The starting design was an antibody Fv directed at a bacterial restriction endonuclease subunit S. All structures and binding effects below were computed, not measured.

Target sequence: MNVENDWEQRKLGELVGIYDGVHQTPDYQDSGIMFLSVENIATLKSEKYISEAAFERDYKVYPEKGDILMTRIGDVGTTNVVETAEKVAFYVSLALLKPNGIDSYFLSNAMKTNPFLKGLRERTLVTAIPQKINKDEIGKIDIFITNNDEEQKKIGAYFHNLDNLITLHQRQHKLHLNMLL

Starting design: VH: DVQLQESGPSLVKPSQTLSLTCSVTGDSDTDKIWSWIRKFPGNRLEYMGYVWTEDDYNYNPSLKSRISITRDTSKNQYYLDLNSVTTEDTATYYCANTNRLYWGQGTLVTVSA VL: DIVLTQSPATLSVTPGNSVSLSCRASQSVGDYLHWYQQKSHESPRLLIKYASTLVSGIPSRFSGSGSGTDFTLSINSVETEDFGMYFCQQNSGNTLTFGGGTKLEIK

Folding the sequences together gives this model.
């Protein structure tokens, strides 16, 4: 069992394609394609929509199931894995990461490690409020990964299940608080 | 490499609008985020603001009624407009993106009758 | 706004000696505090990010420490090229502010 030989340092840009959203506020509609921005990173839900025509015009590359969205503003580097098959649009305040041959939940968790977050912070703009990272810097961040596909899947599944348990606990806590009020 | 150059008038009369351009050359991605900062006589530095998108910008509250920061992405240029200047607006004006070790070279603007 | 107070305003030093420059914040900035050097007739240059991270290409005689409200820039064995202005800057609050600066000059 030679786990140390399977782990290596890579550039994030070698593992994902990196894309941004639209650079201008779109014309919002009452329904249509859901439009995500930085405030929606935790849930990937929004009450803002754009027309299908605007989506087809502006999004040649768009979030698909298994992709990762990452915040580029504020609490830079917050990630979430896209789990819906429905089309969604997104603002430039989010980066779209399309994994290439790597487990999405494994990668999303590797992007929460201290070494990754240190490399991320070193590439943020110090003359911006809130914090920001340029798209071209994201791919240059060092990340440690295992090349063992089964280990990736096991680690990814472990953290995905943990996230689900935390979400259920938060819902139960919220419901309990509502009953006391 | 990305290069920064501030340009504009060196002398502006009181009550006029100060207009400066930051020209960015070299390879840059879709991120066109630049800050404006000024240095007064006596070495005090003041952050003026930035613009990224129509919805993502920030102006120093002390300047909010007088300042506008805009961009022309087709020219890779960023503009500072400061209205109703007084002699207290005399400063060296910089554009900056500090992922590099330094700011642009700066341009001295004197506000004088 | 978060006020950054630098002290001393002027520090005279003989080359070869070590110095420490102080920056104090009016409220906590965590480690979102950065240090710049500006020599005469030059643009400011970033020395230290996030209180203690030395910027690539900056000599190792520069170091930073502190968190929250009290921060220090240290220069071990000052060289003649180090004389000039030093500024701290924070970007943790709703506005970005600079300290008033410390002038490092030859004794």
């Amino acid at each position: 069992m030679n786990v140390e030989n399977d782990w290596e340092q890579r550039k994030l840009g070698e593992l994902v394609g990196i894309y941004d959203g639209v650079h201008q506020t779109p014309d919002y509609q009452d329904s249509g394609i859901m439009f995500l921005s930085v405030e929606n990173i935790a849930t990937l839900k929004s009450e803002k929509y754009i027309s299908e025509a605007a989506f087809e015009r502006d999004y040649k590359v768009y979030p698909e199931k298994g992709d990762i969205l990452m915040t580029r503003i504020g609490d830079v580097g917050t990630t979430n894995v896209v789990e819906t098959a429905e089309k969604v649009a997104f603002y430039v305040s989010l980066a779209l990461l399309k994994p290439n041959g790597i487990d999405s939940y494994f990668l999303s968790n590797a992007m929460k490690t201290n070494p990754f977050l240190k490399g991320l912070r070193e590439r943020t703009l110090v003359t911006a409020i809130p914090q920001k990272i340029n798209k071209d810097e994201i791919g240059k961040i060092d990340i440690f990964i295992t090349n063992n596909d089964e280990e990736q899947k096991k680690i990814g599944a472990y953290f995905h299940n943990l996230d689900n348990l935390i979400t259920l606990h938060q819902r139960q806590h919220k419901l309990h608080l509502n009953m006391l009020l | 490499d990305v290069q920064l150059q501030e340009s504009g008038p060196s002398l502006v009369k009181p009550s006029q609008t100060l207009s400066l351009t930051c020209s960015v050359t070299g390879d840059s991605d879709t991120d066109k985020i630049w800050s404006w900062i000024r240095k007064f006589p006596g070495n005090r530095l003041e952050y003026m603001g930035y613009v990224w998108t129509e919805d993502d910008y920030n102006y120093n509250p002390s300047l909010k009624s007088r300042i506008s920061i805009t961009r022309d992405t087709s020219k890779n240029q960023y503009y500072l407009d400061l209205n109703s200047v007084t002699t207290e607006d005399t400063a060296t004006y910089y554009c900056a993106n500090t992922n590099r070790l330094y700011w642009g070279q700066g341009t001295l603007v004197t506000v004088s009758a | 706004d978060i006020v950054l107070t630098q002290s001393p305003a002027t520090l005279s030093v003989t080359p070869g000696n070590s110095v420490s420059l102080s920056c104090r914040a009016s409220q906590s900035v965590g480690d979102y505090l950065h240090w710049y050097q500006q020599k005469s007739h030059e643009s400011p240059r970033l020395l230290i990010k996030y209180a203690s991270t030395l910027v690539s290409g900056i000599p190792s005689r520069f170091s930073g420490s502190g968190s929250g409200t009290d921060f220090t820039l240290s220069i071990n064995s000052v060289e003649t090229e180090d004389f000039g202005m030093y500024f701290c800057q924070q970007n943790s609050g709703n506005t970005l502010t600079f300290g008033g600066g410390t002038k490092l000059e030859i004794k």

Numbering is sequential along each chain. H: and L: mark the binder's heavy and light chains, and unprefixed residues belong to the target.

The modelled Fv sat around the target loop running from Thr124 to Lys132. Val126 and Thr127 lay between the two variable domains, contacted by H:Ser35, H:Thr98, L:His34, L:Gln89, L:Asn91 and L:Leu96. On one flank, CDR-H1 and CDR-H2 reached Arg72, Ile73, Tyr91 and Val92. On the other, CDR-L1 and CDR-L2 met the helix at Arg121. Each variant was built on the best design so far, the incumbent, and compared with it.

## Variant 1: L:Tyr50Thr

The predicted effect of L:Tyr50Thr was strongly unfavorable for binding. The CDR-L2 tyrosine had rested against Arg121 and Val126 while hydrogen bonding to Thr124 and Gln131. The variant could not be placed reliably on the target. Threonine retains a hydroxyl, but probably lacked the reach and flat surface to span these residues. The incumbent stood.

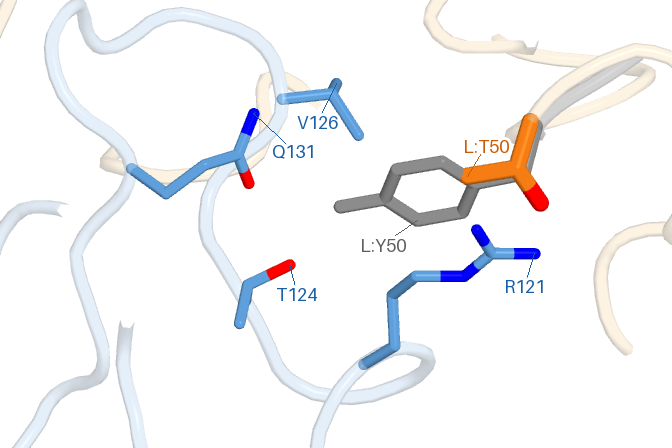
L:Tyr50Thr laid onto the incumbent's pose near Arg121, Thr124, Val126 and Gln131, with the old side chain gray, the new one orange and target residues blue. Dashes in these pictures mark polar contacts in a single prediction; the text counts only contacts that most of the models share.

## Variant 2: H:Thr30Asp

On this prediction, H:Thr30Asp would leave binding about the same. Either side chain at this CDR-H1 position only grazed His23, so the new charge had little to engage. Elsewhere, L:Tyr50 lost its hydrogen bond to Gln131 at no evident cost. The edit was not kept.

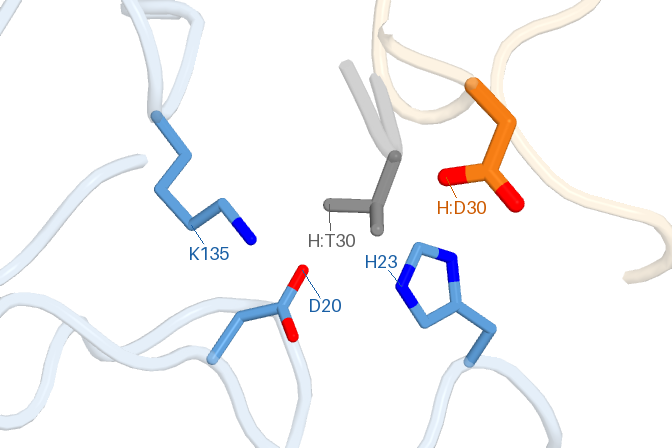
H:Thr30Asp beside Asp20, His23 and Lys135.

## Variant 3: H:Asp31Tyr + H:Trp52Tyr

The computed effect of H:Asp31Tyr + H:Trp52Tyr was highly unfavorable. H:Asp31 had formed a salt bridge with Arg72 and a hydrogen bond to the Lys135 backbone, while H:Trp52 lay against Arg72, Ile73, Val92 and Lys132. No dependable pose emerged. Losing the charge or shrinking the ring could each have been responsible, and both edits were dropped.

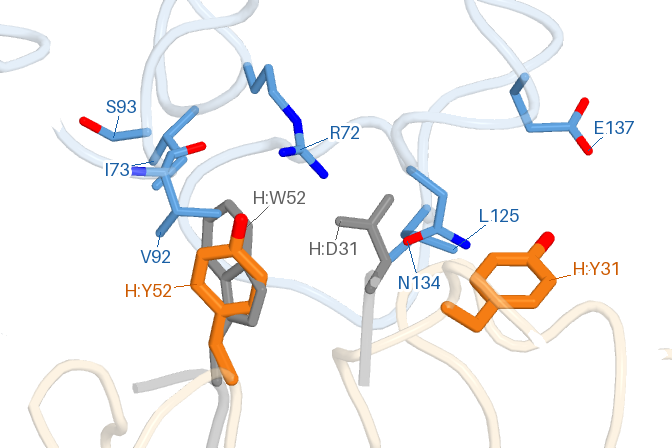
H:Asp31Tyr + H:Trp52Tyr laid onto the incumbent's pose near Arg72, Ile73, Val92 and Asn134.

## Variant 4: H:Asp55Thr + L:Tyr50Ile

H:Asp55Thr + L:Tyr50Ile was predicted to make a much looser binder than the incumbent. H:Asp55, in CDR-H2, had hydrogen bonded to Thr25, and isoleucine offered neither the ring nor the hydroxyl of L:Tyr50. The variant's placement was uncertain. Variant 1 suggested that losing the tyrosine could suffice, though neither edit was isolated. Both were discarded.

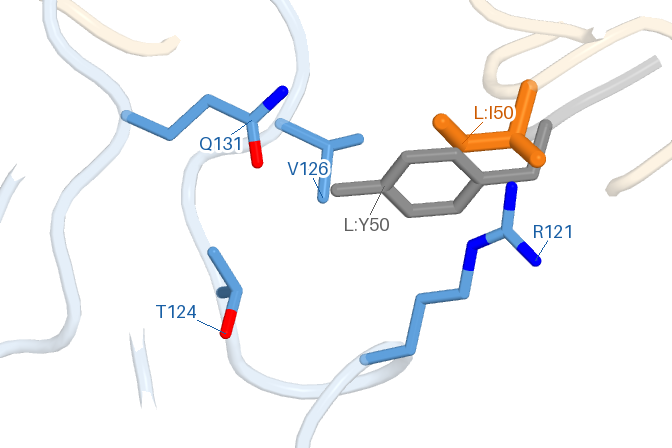
L:Tyr50Ile among Arg121, Thr124, Val126 and Gln131.

## Variant 5: H:Asp29Leu

In the model, H:Asp29Leu appeared to compromise binding severely. The CDR-H1 aspartate had sat near Asp136, a like charge, so a neutral replacement might have been expected to help. Yet no trustworthy complex was obtained. The contacts did not explain this, and the incumbent remained.

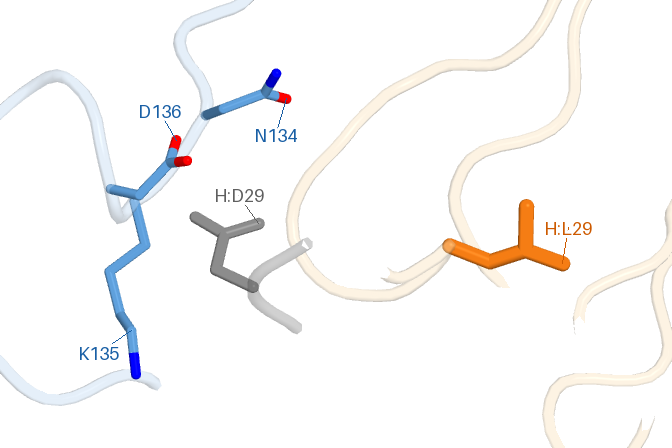
H:Asp29Leu laid onto the incumbent's pose near Asn134, Lys135 and Asp136.

## Variant 6: L:Val55Leu

The predicted effect of L:Val55Leu was neutral for binding. Neither residue at this CDR-L2 position touched the target consistently, so the extra carbon presumably added no useful surface. The L:Tyr50 bond to Gln131 and the L:Asn91 contact with Ile129 disappeared without apparent penalty. The edit was not retained.

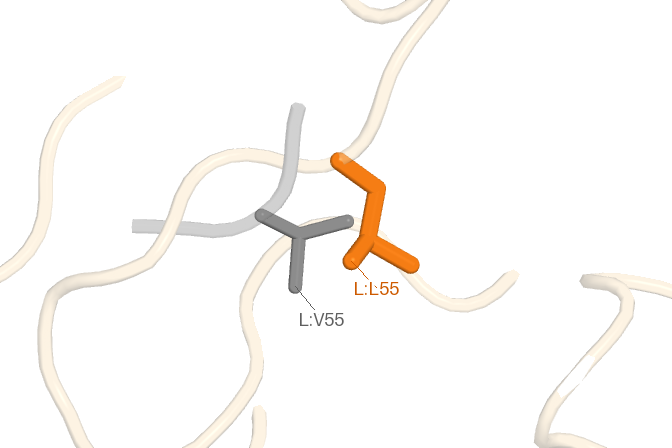
L:Val55Leu, with no target residue close enough to be drawn.

## Variant 7: H:Trp52Phe

On this prediction, H:Trp52Phe would make binding far weaker. The CDR-H2 indole had covered Ile73 and Val92 and adjoined Arg72 and Lys132, whose long side chains suit an aromatic face. With phenylalanine, the pose was unresolved. A single ring was probably too small for this patch, which also fitted the result with tyrosine in variant 3. The tryptophan stayed.

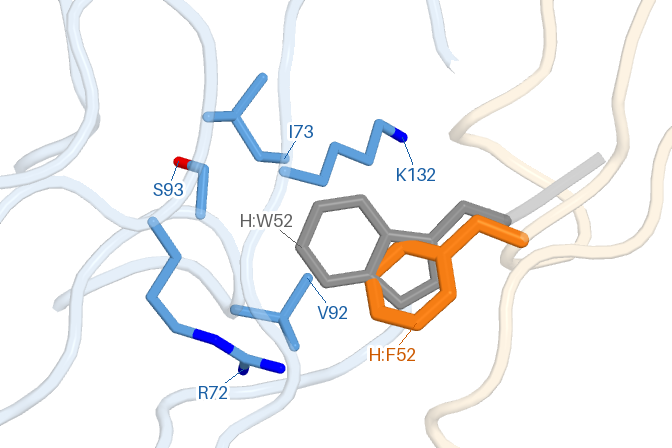
H:Trp52Phe beside Arg72, Ile73, Val92 and Lys132.

## Variant 8: H:Ser35Thr

The computed effect of H:Ser35Thr was favorable. The serine, at the end of CDR-H1, had hydrogen bonded to the Thr127 backbone. Threonine kept that bond, added another to the Thr127 side chain and fitted against the residue. Its methyl likely filled spare room while preserving the hydroxyl's role. Although L:Asn91 lost contact with Ile129, this variant became the incumbent.

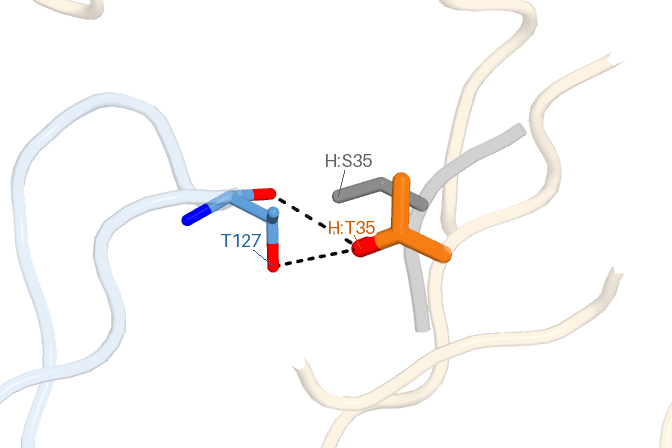
H:Ser35Thr next to Thr127.

## Variant 9: L:Asn91Trp + L:Thr95Phe

L:Asn91Trp + L:Thr95Phe was expected from the model to bind much more loosely. In CDR-L3, L:Asn91 had touched Val126 and hydrogen bonded to the backbone of Val126 and Ala128, whereas L:Thr95 only brushed Ile129. The variant found no reliable position. Two large aromatics may have crowded the loop, and the amide's bonds were probably forfeited, but the edits' contributions could not be separated. Neither was kept.

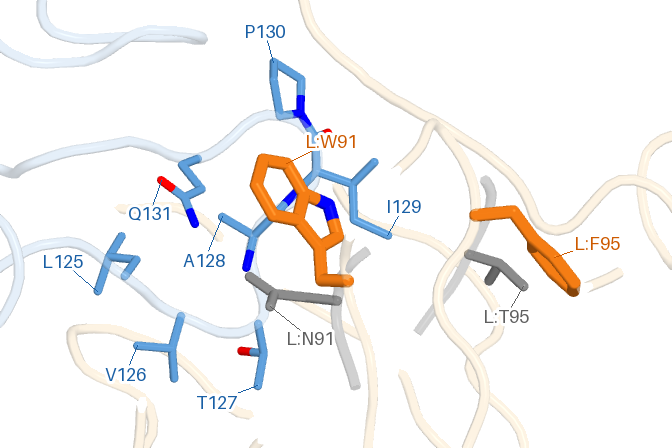
L:Asn91Trp + L:Thr95Phe along the target loop from Leu125 to Gln131.

## Variant 10: H:Thr30Asp + H:Lys32Asp

In the model, H:Thr30Asp + H:Lys32Asp appeared to boost binding. Position H:30 again only skimmed His23. In the incumbent, H:Lys32 had leaned on Asn134 and formed a salt bridge with Asp136; aspartate instead hydrogen bonded to Asn134. Neighboring H:Asp31 gained contact with Asn134 and a backbone hydrogen bond to Lys132, and H:Asp56 bonded to Tyr91. H:Asp27 was no longer close to the like charge of Asp136, while H:Asp31 left His23 and H:Thr35 lost its bond to the Thr127 backbone.

A better-seated CDR-H1 may have outweighed the lost salt bridge. Variant 2 pointed toward H:Lys32Asp as the cause, but that edit was never tested alone. Both entered the new incumbent.

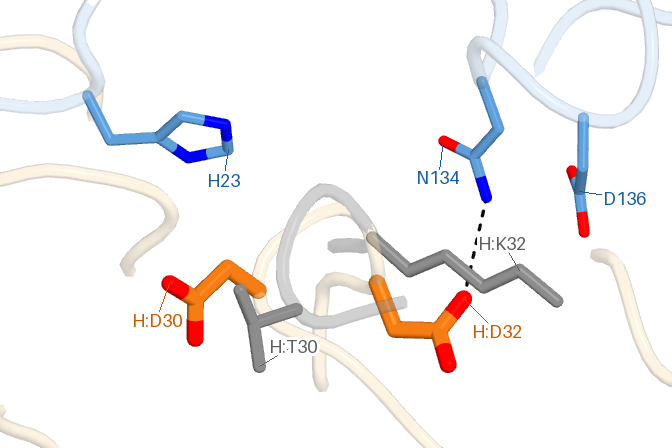
H:Thr30Asp + H:Lys32Asp near His23, Asn134 and Asp136.

## Variant 11: L:Tyr50Thr

On the updated incumbent, the predicted effect of L:Tyr50Thr was strongly unfavorable. Tyrosine had contacted Arg121, Glu122 and Val126 and hydrogen bonded to Thr124. This time a pose was obtained, and threonine kept only Val126. Heavy-chain contacts shifted, including a new salt bridge from H:Asp31 to Lys132, but apparently could not replace the tyrosine's link between helix and loop. The edit was rejected.

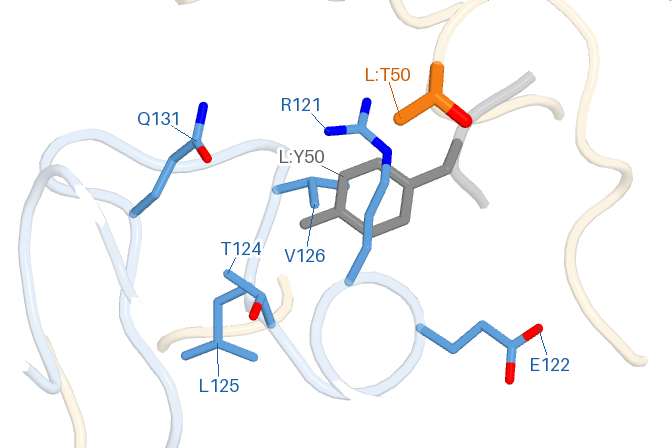
L:Tyr50Thr near Arg121, Glu122, Thr124 and Val126.

## Variant 12: L:Leu96Arg

On this prediction, L:Leu96Arg would make binding much weaker. The CDR-L3 leucine had nestled against Thr127 and Ile129. Arginine preserved both contacts and added hydrogen bonds to the backbone of Thr127 and Ala128. Elsewhere, H:Asp56 exchanged its Tyr91 bond for a salt bridge with Lys132, H:Asp31 lost its backbone bond to Lys132, and L:Tyr32 left Gln131. Enclosing a charge against an uncharged stretch of loop plausibly cost more than the new bonds returned. The leucine stayed.

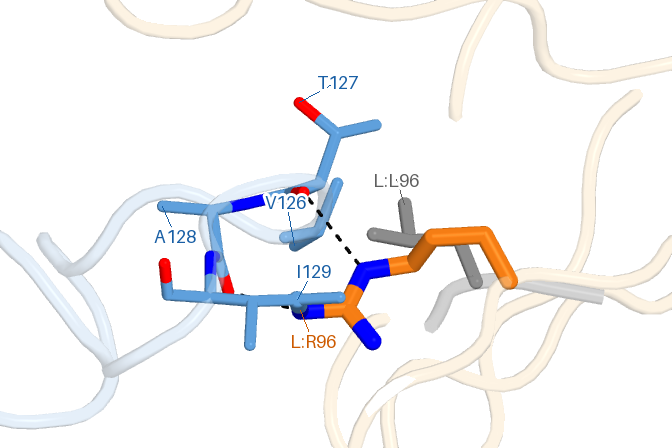
L:Leu96Arg against Val126, Thr127, Ala128 and Ile129.

## Variant 13: L:Tyr50Ala

The computed effect of L:Tyr50Ala was highly unfavorable. Alanine scarcely reached Arg121 and Val126, and the Glu122 contact and Thr124 bond were gone. H:Asp31 again paired with Lys132, while H:Ile33 lost Leu125. Together with the threonine and isoleucine variants, this suggested a need for tyrosine's length and ring, although the hydroxyl's own share was untested. The incumbent stood.

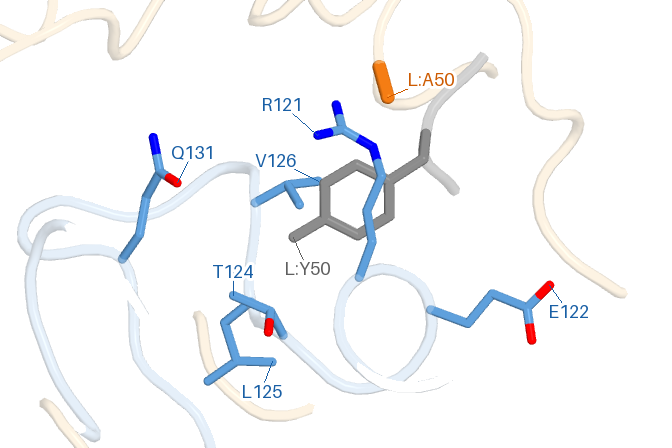
L:Tyr50Ala near Arg121, Glu122, Thr124 and Val126.

## Variant 14: H:Thr98Pro

H:Thr98Pro was predicted to make a tighter binder than the incumbent. The CDR-H3 threonine had both touched and hydrogen bonded to Thr127; proline kept only the close fit. Adjacent H:Asn99, however, gained hydrogen bonds to the backbone of Thr124 and Val126. Proline restricts backbone motion and may have held this short loop in a shape that presented the asparagine well.

Farther away, H:Asp55 took over the Tyr91 bond from H:Asp56, H:Trp52 lost contact with Arg72, and L:Asn91 lost a backbone bond to Gln131. This variant became the incumbent.

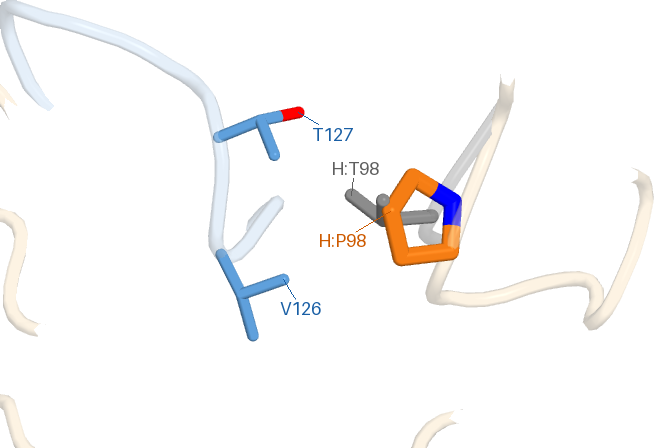
H:Thr98Pro beside Val126 and Thr127.

## Variant 15: H:Asp31Asn + H:Ile33Lys

In the model, H:Asp31Asn + H:Ile33Lys appeared to compromise binding badly. H:Asp31, though near the like charge of Asp20, had paired with Arg72 and engaged Lys132, Asn134 and Lys135. H:Ile33 had lain against Leu125, Ala128 and Lys132. The variant had no credible pose. Asparagine could not form the salt bridge, and lysine brought a positive charge to a largely nonpolar spot beside Lys132, so either edit may have been responsible. Both were dropped.

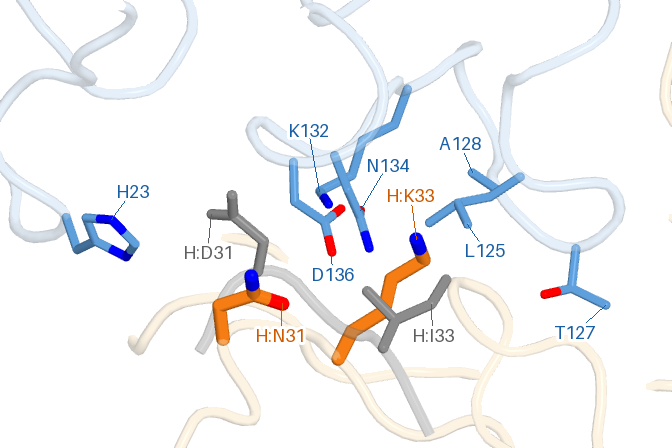
H:Asp31Asn + H:Ile33Lys laid onto the incumbent's pose near Leu125, Ala128, Lys132 and Asn134.

## The final design

Variant 14 was the best overall, carrying H:Thr30Asp + H:Lys32Asp + H:Ser35Thr + H:Thr98Pro. Its predicted binding was far better than the starting design's, and its interface was modelled with confidence.

Final design: VH: DVQLQESGPSLVKPSQTLSLTCSVTGDSDDDDIWTWIRKFPGNRLEYMGYVWTEDDYNYNPSLKSRISITRDTSKNQYYLDLNSVTTEDTATYYCANPNRLYWGQGTLVTVSA VL: DIVLTQSPATLSVTPGNSVSLSCRASQSVGDYLHWYQQKSHESPRLLIKYASTLVSGIPSRFSGSGSGTDFTLSINSVETEDFGMYFCQQNSGNTLTFGGGTKLEIK

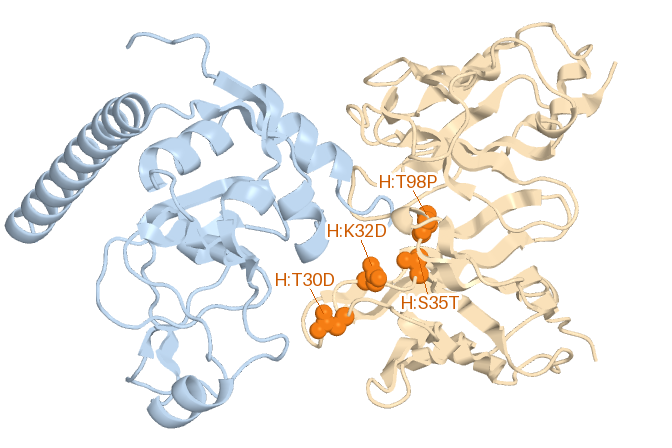
The whole final complex, with the target pale blue, the binder pale orange and the side chains that differ from the start as orange spheres.

## What the target wants

The predictions favored a close, uncharged fit around the loop from Thr124 to Ile129. Threonine at H:35, proline at H:98 and leucine at L:96 enclosed Thr127, while the amides of H:Asn99, L:Gln89 and L:Asn91 bonded to the loop's backbone. The flanks favored large aromatics: tyrosine at L:50 across Arg121, Glu122 and Val126, and tryptophan at H:52 over Ile73, Val92 and Lys132.

In CDR-H1, the favored design had aspartate at H:31 facing Arg72, aspartate at H:32 meeting Asn134 and nonpolar isoleucine at H:33, although these positions were changed only in paired edits. Positions H:30 and L:55 seemed to matter little.

The predictions argued against shrinking either flanking aromatic, placing arginine at L:96, introducing large rings at L:91 and L:95 together, or swapping H:Asp29 for leucine despite its apparent charge conflict. Extra hydrogen bonds alone were no guarantee of a predicted gain, which came instead from modest heavy-chain edits that seemed to refine the existing fit.